The target is a HEAT repeat domain-containing protein from Cryobacterium.

Target sequence: MTHPDIATLLDSEDPLVRAQAVFFESPSLDQIERLLTDSDATVRKMAADLHRDISPEMILRVIDKFPQDIAHFALHATAPEKVLGHRGLSWVGEPDLKRYLDYRKATNIQRGRMYEMWAAAGGGPYTLAELWDSAFGDV

Starting minibinder sequence: SLLDRLRDLIRRFRAAAQRVSLEDVDERRELFRAIKRARDELRREHESSGYADAYFSDDEDEVLVQADAAIELIELIERSR

Structure prediction before any mutation:
């Protein structure tokens, strides 16, 4: 039996075959950038998960096309400010909180509230966006 | 360390796919349980830490993401059978 090269595996009609290729093979950066916009959501998630050095510009392009994927980039060191809101409190430090609040253009009152909630939550199960919506949503 | 154990389990999973088919149900399920347990233990250890120590390092984040991807891939293979 011949073993297909990575380009053939990544062109498979079966998204499971493509997802396996993302995990087990070593796709080039160009291949990963294509896979970040793959039609299958699992393939996109694995490409994002397994390549942590995706540029902020590429992250924004992916999110423009697939807004539901924004959380896939929450832990990337290069995550744009709008993505920080989807980072869970167990992963969020004070610099990340400040960047998120700057992005939201938070008032001094809102910043104080968010710092209090962040400190009290201790790394609980909430994202910054969930915390923000809980505190200020619909108002 | 838990992180080193998880790295080793992921390495073994990658090696199994290259050397022995992931169709070996017993090996696949054993690796699945081991990876899942180690991931959960690492997360629980961080949940019990003080607030300043709650962050995962970049190395820990990378390994945890790979573990989640491996778990998801194994679940997909199981569903496809």
């Amino acid at each position: 039996m011949t073993h297909p090269d990575i380009a053939t595996l990544l062109d498979s009609e079966d998204p499971l075959v493509r997802a396996q290729a993302v995990f087990f093979e070593s796709p080039s950066l160009d291949q990963i950038e294509r896979l970040l916009t793959d039609s299958d959501a699992t393939v996109r998630k694995m490409a994002a998960d397994l390549h942590r050095d995706i540029s902020p510009e590429m992250i924004l392009r992916v999110i423009d096309k697939f807004p539901q994927d924004i959380a896939h980039f929450a832990l990337h060191a290069t995550a744009p400010e709008k993505v920080l809101g989807h980072r869970g409190l167990s992963w969020v430090g004070e610099p990340d909180l400040k960047r998120y609040l700057d992005y939201r253009k938070a008032t001094n009152i809102q910043r104080g509230r968010m710092y209090e909630m962040w400190a009290a939550a201790g790394g609980g199960p909430y994202t910054l966006a969930e915390l923000w919506d809980s505190a200020f949503g619909d108002v | 360390s838990l992180l080193d154990r998880l790295r080793d389990l992921i390495r073994r999973f990658r090696a199994a796919a290259q050397r022995v088919s992931l169709e070996d149900v017993d090996e696949r399920r054993e690796l699945f349980r081991a990876i899942k347990r180690a991931r959960d233990e690492l997360r629980r250890e961080h949940e019990s830490s003080g607030y300043a120590d709650a962050y995962f390092s970049d190395d820990e984040d990378e390994v945890l993401v790979q573990a989640d991807a491996a778990i998801e891939l194994i679940e997909l293979i199981e569903r496809s059978r």

All structures and outcomes here come from computed predictions, not from measured affinities.

## Round 1

Q: Binder F13 rests on target F23 and F24, and binder Y55 on target V92 and G93. Could you say whether F13Y with Y55S is favourable for predicted binding?

A: No, strongly unfavourable, and no reliable binding arrangement emerges. Adding a hydroxyl in a hydrophobic contact or removing the ring at 55 could be responsible.

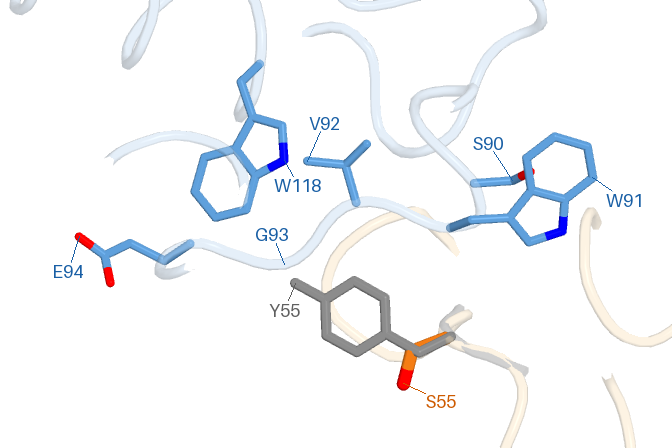
Y55S (old side chain gray, new orange) overlaid on the earlier pose near target W91, V92 and G93 (blue). Dashes in these pictures mark polar contacts in a single prediction; some don't hold up in repeat predictions, and the text doesn't count them.

## Round 2

Q: Binder F56 lies against target W91, while binder D61 grazes target R52, L75 and W91. What do F56Y and D61Y do to predicted binding?

A: Nothing notable. The binder shifts, with both tyrosines meeting target P95. Y61 also contacts target R52 and L75 and hydrogen-bonds to D96, without net benefit.

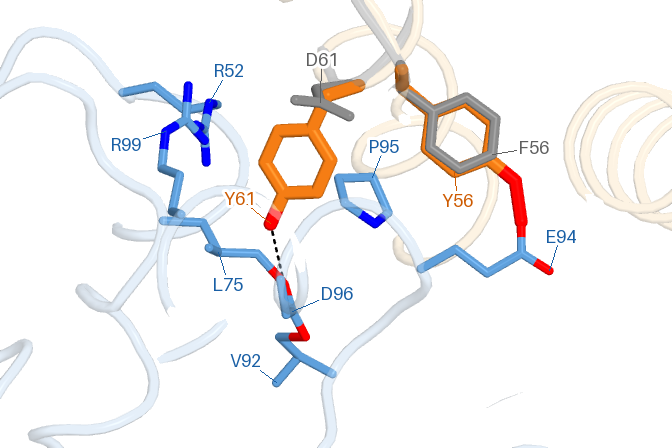
D61Y and F56Y on the new pose, near target R52, L75, P95 and D96.

## Round 3

Q: Binder A17 touches target F24, and binder Y55 covers target V92 and G93. True or false: A17V with Y55R would boost predicted affinity.

A: False; it stays level. In a shifted pose, V17 still meets target F24. R55 forms a salt bridge with target D96 but approaches the positive R87, so the effects may cancel.

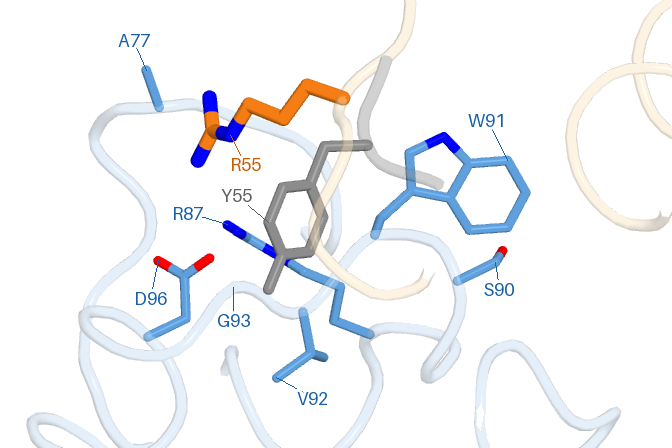
Y55R near target R87 and D96.

## Round 4

Q: Binder Y51 brushes target A119, and binder L76 sits against target L16 and T42. With Y51K and L76I, how would the binder fare against the parent sequence?

A: Likely worse, with no dependable pose predicted. Isoleucine branches nearer the backbone and may fit this helical position poorly, though the lysine could also be the cause.

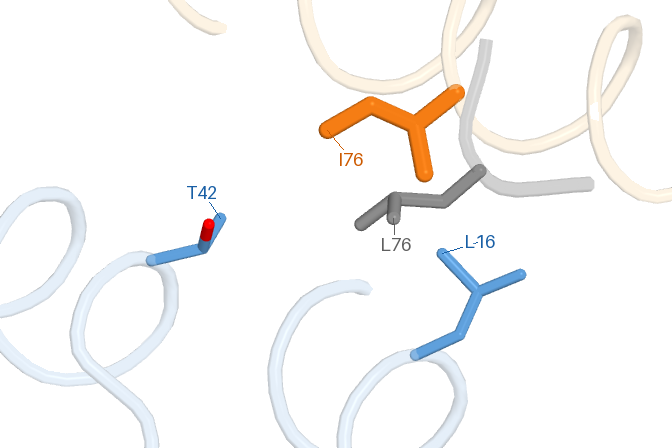
L76I near target L16 and T42.

## Round 5

Q: Binder L22, in a loop, leans on target F24, and binder E62 skims target R52. Is L22Q with E62T favourable for predicted binding?

A: No, highly unfavourable, and the binder cannot be placed with confidence. Losing hydrophobic cover for target F24, or a negative charge near target R52, might explain it.

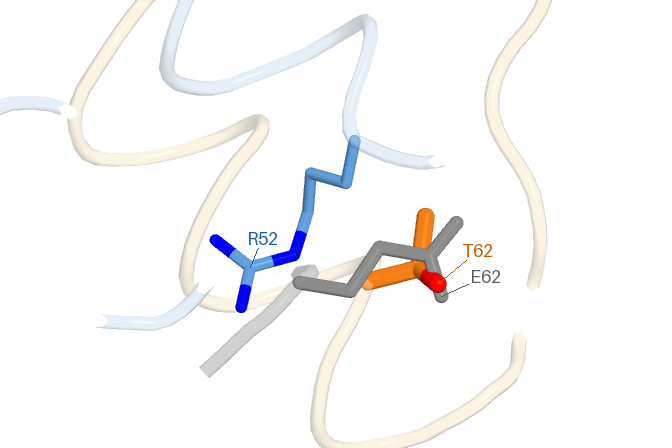
E62T near target R52.

## Round 6

Q: Binder Y51 lightly meets target A119, and binder Q66 contacts target L50. What do Y51L and Q66L do to predicted binding?

A: They weaken it, leaving the pose uncertain. The old contacts do not explain why.

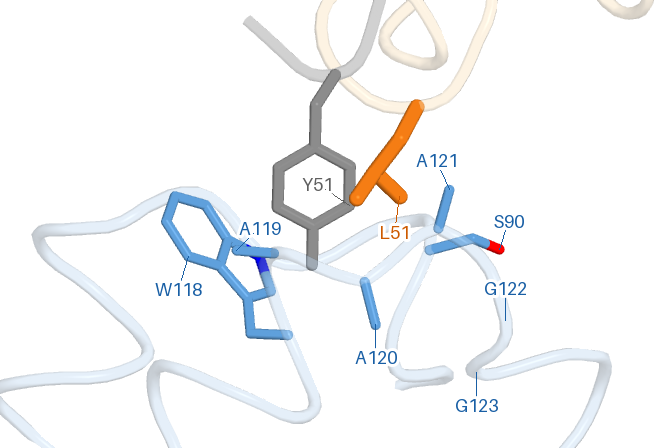
Y51L near target W118, A119 and G122.

## Round 7

Q: Binder Y51 grazes target A119, and binder Y55 lies over target V92 and G93. True or false: Y51S with Y55L would raise predicted affinity.

A: False; it holds steady. S51 makes no lasting contact and L55 only brushes target G93, so neither tyrosine seems essential here.

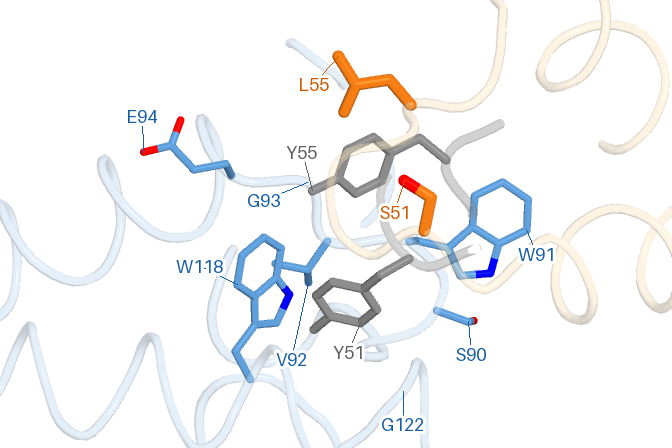
Y55L and Y51S near target V92, G93 and W118.

## Round 8

Q: Binder A54 skims target S90, binder Y55 meets target V92 and G93, binder V65 touches target D49, and binder E72 pairs with target K45. How would A54Y, Y55W, V65I and E72Q together compare with the parent sequence?

A: Likely on par. The pose moves, bringing Y54 just within reach of target Y115 and W55 onto target K98 and R111. I65 adds target R52, while Q72 rests on target K45 and M46. Binder R14 loses its hydrogen bond to the target F23 backbone, perhaps offsetting these gains.

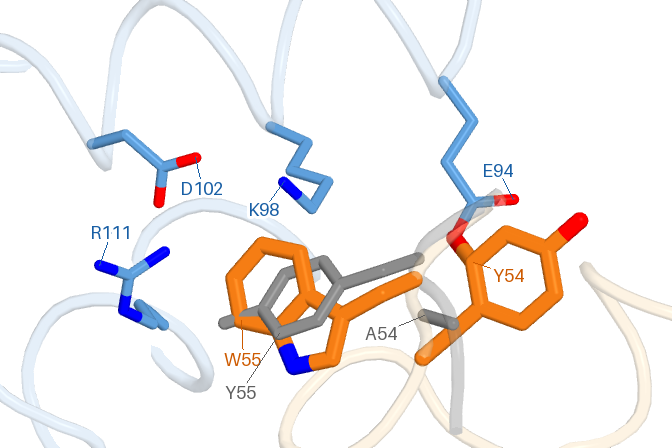
Y55W and A54Y on the new pose, near target K98 and R111.

## Round 9

Q: Binder Y55 covers target V92 and G93, while binder D61 only skirts target R52, L75 and W91. Is Y55R with D61F a favourable change for predicted binding?

A: Yes, and this becomes the parent sequence. R55 keeps target V92, and F61 settles against target R52, L75 and W91. Binder R79 gains a hydrogen bond to target T42. A ring plausibly suits these largely nonpolar surfaces better than aspartate, but neither change is tested alone, and Y61 brought no gain in round 2.

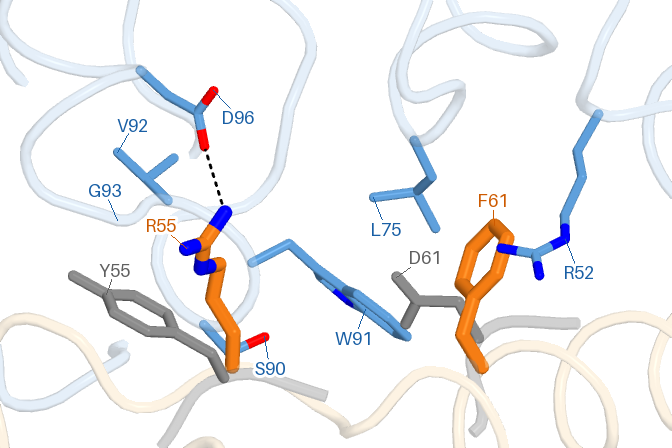
Y55R and D61F near target R52, L75, W91 and V92.

## Round 10

Q: Binder A17, R55 and L64 touch target F24, V92 and W91 respectively, while binder S48 has no regular contact. What do A17S, S48P, R55Y and L64D do to predicted binding?

A: They weaken it. S17 keeps target F24, P48 grazes target G122, and Y55 hydrogen-bonds to the target backbone at V92 and G93. D64, however, leaves target W91. That lost hydrophobic contact, or proline disturbing helix 2, may outweigh the new bonds.

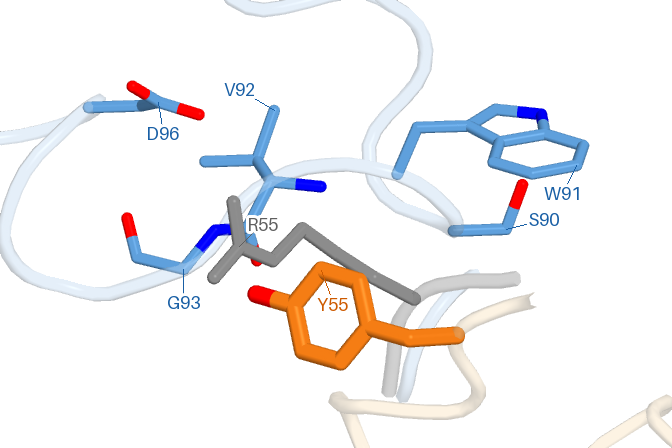
R55Y near target W91, V92 and G93.

## Round 11

Q: Binder F13 and A70 both press on target F23. True or false: F13Y with A70S would boost predicted affinity.

A: False; it falls sharply, and no trustworthy pose remains. Both changes add hydroxyls beside a hydrophobic ring, where burying them is probably costly. F13Y also features in round 1's large drop, which casts suspicion on it without isolating it.

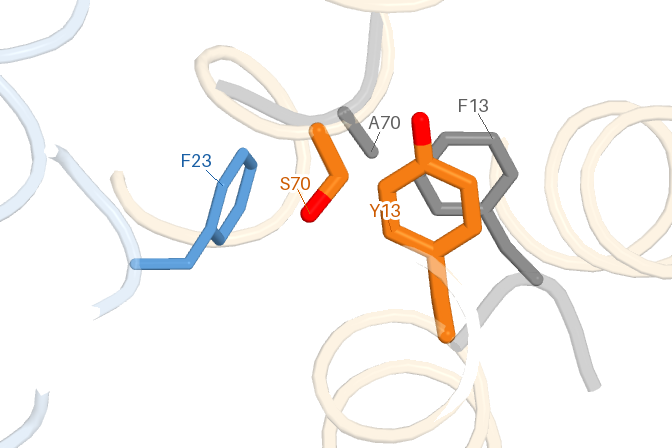
F13Y and A70S near target F23.

## Round 12

Q: Binder D58 has no stable contact, whereas binder L73 nestles among target A19, Q20, F23 and M46. With D58E and L73M, how would the binder fare against the parent sequence?

A: Likely about the same. E58 stays clear, and M73 keeps leucine's partners while adding target F24. Flexible, nonpolar methionine seems an adequate substitute.

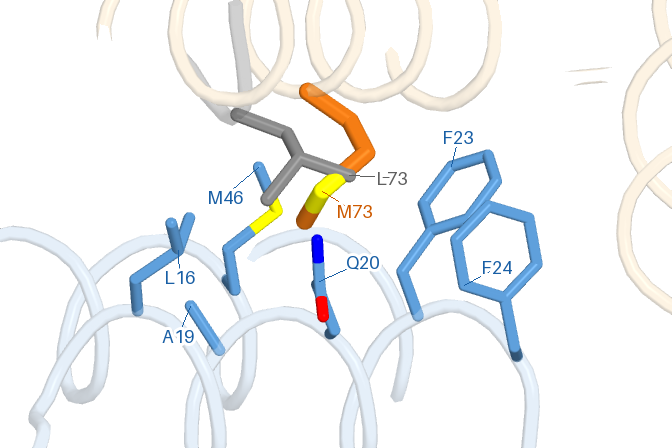
L73M among target A19, Q20, F23, F24 and M46.

## Round 13

Q: Binder V20, in a loop, makes no consistent contact, and binder V65 brushes target D49 and L50. Is V20D with V65A favourable for predicted binding?

A: Yes, and both carry forward. Contacts at these positions hardly change, although binder E47 now reaches target S90. Alanine may stabilise helix 3, but the contacts offer no clear explanation.

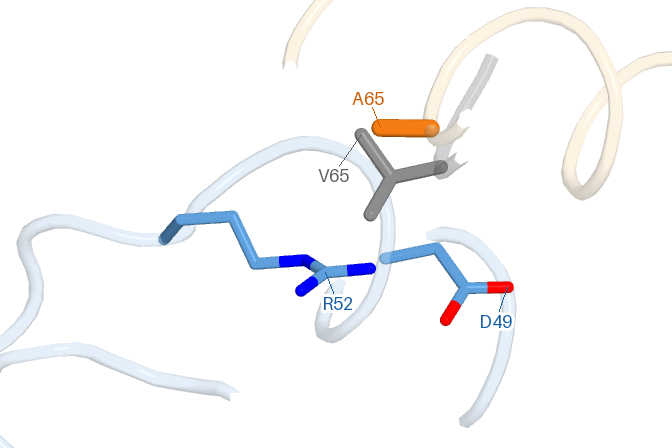
V65A near target D49 and R52.

## Round 14

Q: Binder E45 has no persistent contact. Binder E72 touches target M46 and forms a salt bridge with target K45, close to the negative D49. What do E45A and E72Q do to predicted binding?

A: Nothing notable. A45 stays clear, and Q72 rests on target T42 and M46. Removing the charge at 72 ends both an attraction and a repulsion, which may balance.

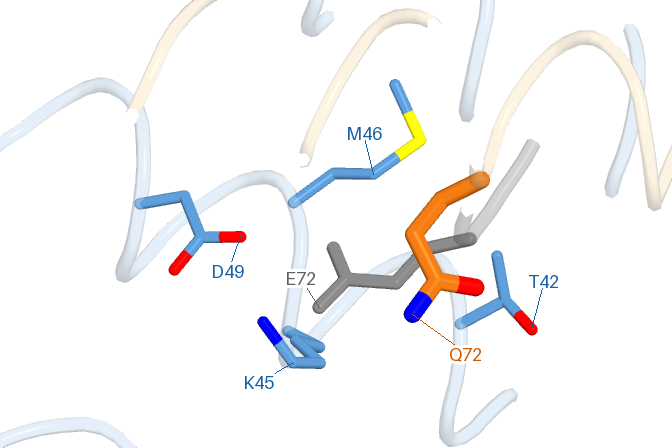
E72Q near target T42, K45, M46 and D49.

## Round 15

Q: Binder R43 grazes target W91 and binder F56 lies against it. Binder E62 has no steady partner, and binder Q66 skims target F23 and L50. True or false: R43I, F56Y, E62D and Q66E would together boost predicted affinity.

A: True, and this is the new parent sequence. I43 loses contact, Y56 keeps target W91, D62 forms a salt bridge with target R52, and E66 sits closer to target F23 and L50. Binder R14 hydrogen-bonds to the target F23 backbone, and binder H46 meets target S90 and W91. The new charge pair may help, though credit cannot be divided.

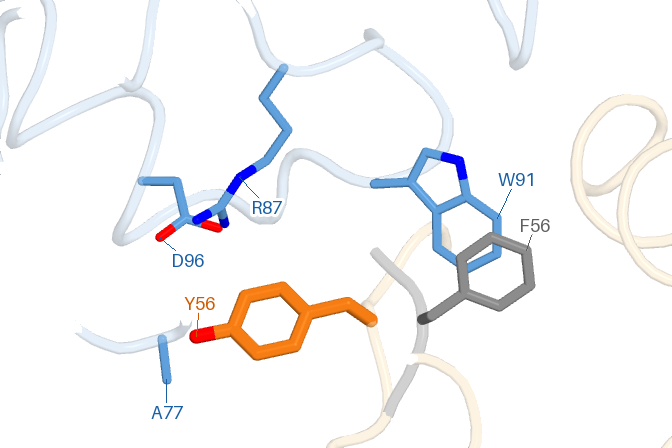
F56Y on the new pose, near target R87, W91 and D96.

## Round 16

Q: Binder Y51 now rests on target A119 and G122, and binder E66 on target F23 and L50. How would Y51W with E66R compare with the parent sequence?

A: Likely worse. W51 loses steady contact, R66 only brushes its partners, and the salt bridge from binder D62 to target R52 disappears. Tryptophan may be too bulky, or the charge reversal may unsettle that region.

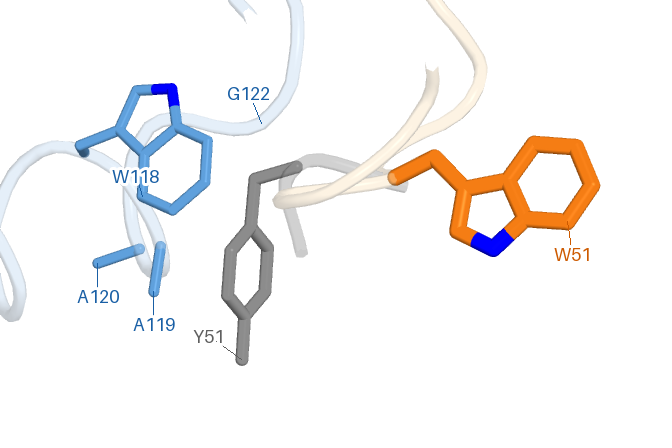
Y51W near target W118, A119 and G122.

## Round 17

Q: Binder H46 touches target S90 and W91 and hydrogen-bonds to the S90 backbone, while binder E60 grazes target W91. Is H46Y with E60T favourable for predicted binding?

A: Neither favourable nor harmful. Y46 keeps only target W91, and T60 loses contact. The hydrogen bond appears dispensable.

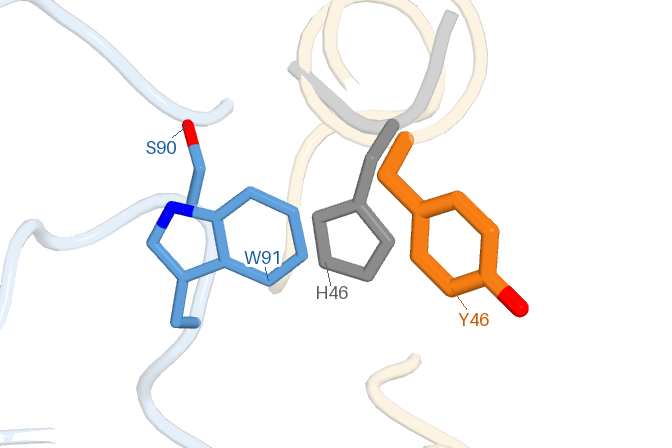
H46Y near target S90 and W91.

## Round 18

Q: Binder A17 contacts target F24, and binder H46 engages target S90 and W91. What do A17G and H46W do to predicted binding?

A: They strengthen it, and both are kept. G17 scarcely reaches target F24, W46 lies against target W91, and binder L64 loses its contact with that ring. The broad indole may cover target W91 better, although glycine could also contribute.

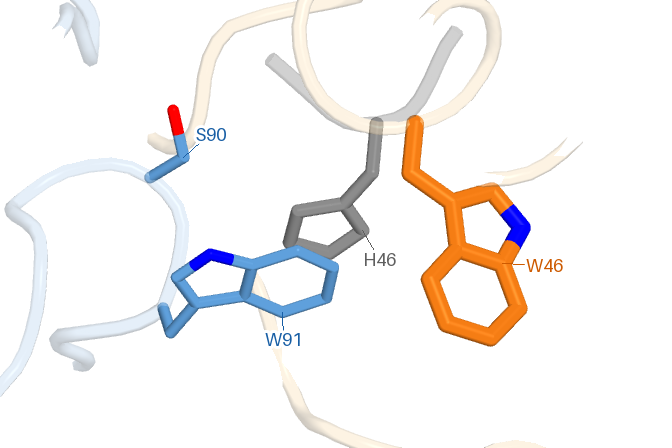
H46W near target S90 and W91.

## What the predictions favour

The best design comes from round 18, with a confidently modelled interface and far better predicted binding than the start.

Final sequence: SLLDRLRDLIRRFRAAGQRDSLEDVDERRELFRAIKRARDELIREWESSGYADARYSDDEFDVLAEADAAIELIELIERSR

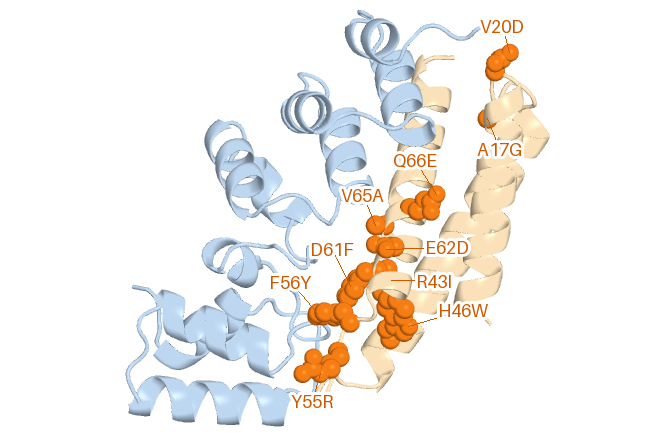
The final complex, with target pale blue, binder pale orange and changed side chains as orange spheres.

The predictions favour nonpolar cover for target F23, supplied by binder F13, A69, A70 and L73, with methionine tolerated at 73. Binder R14 hydrogen-bonds to that residue's backbone and binder E66 lies alongside. Further along helix 3, binder L76 and I77 cover target L16, and binder R79 hydrogen-bonds to target T42.

Around target W91 they favour aromatic rings, namely binder W46, Y56 and F61. Binder Y51 contacts target L89, S90, G122 and G123 and hydrogen-bonds to the W118 backbone. Near target R52, the preferred design has an acidic residue at binder position 62 and a small one at 65. Binder positions 55 and 72 are more forgiving.

The predictions argue most strongly against hydroxyls at binder positions 13 and 70, and against L22Q with E62T. Designs with S48P, L64D, L76I, leucine or arginine at 66, or lysine, leucine or tryptophan at 51 also fare worse. Every change is made alongside others, so these individual preferences remain inferences.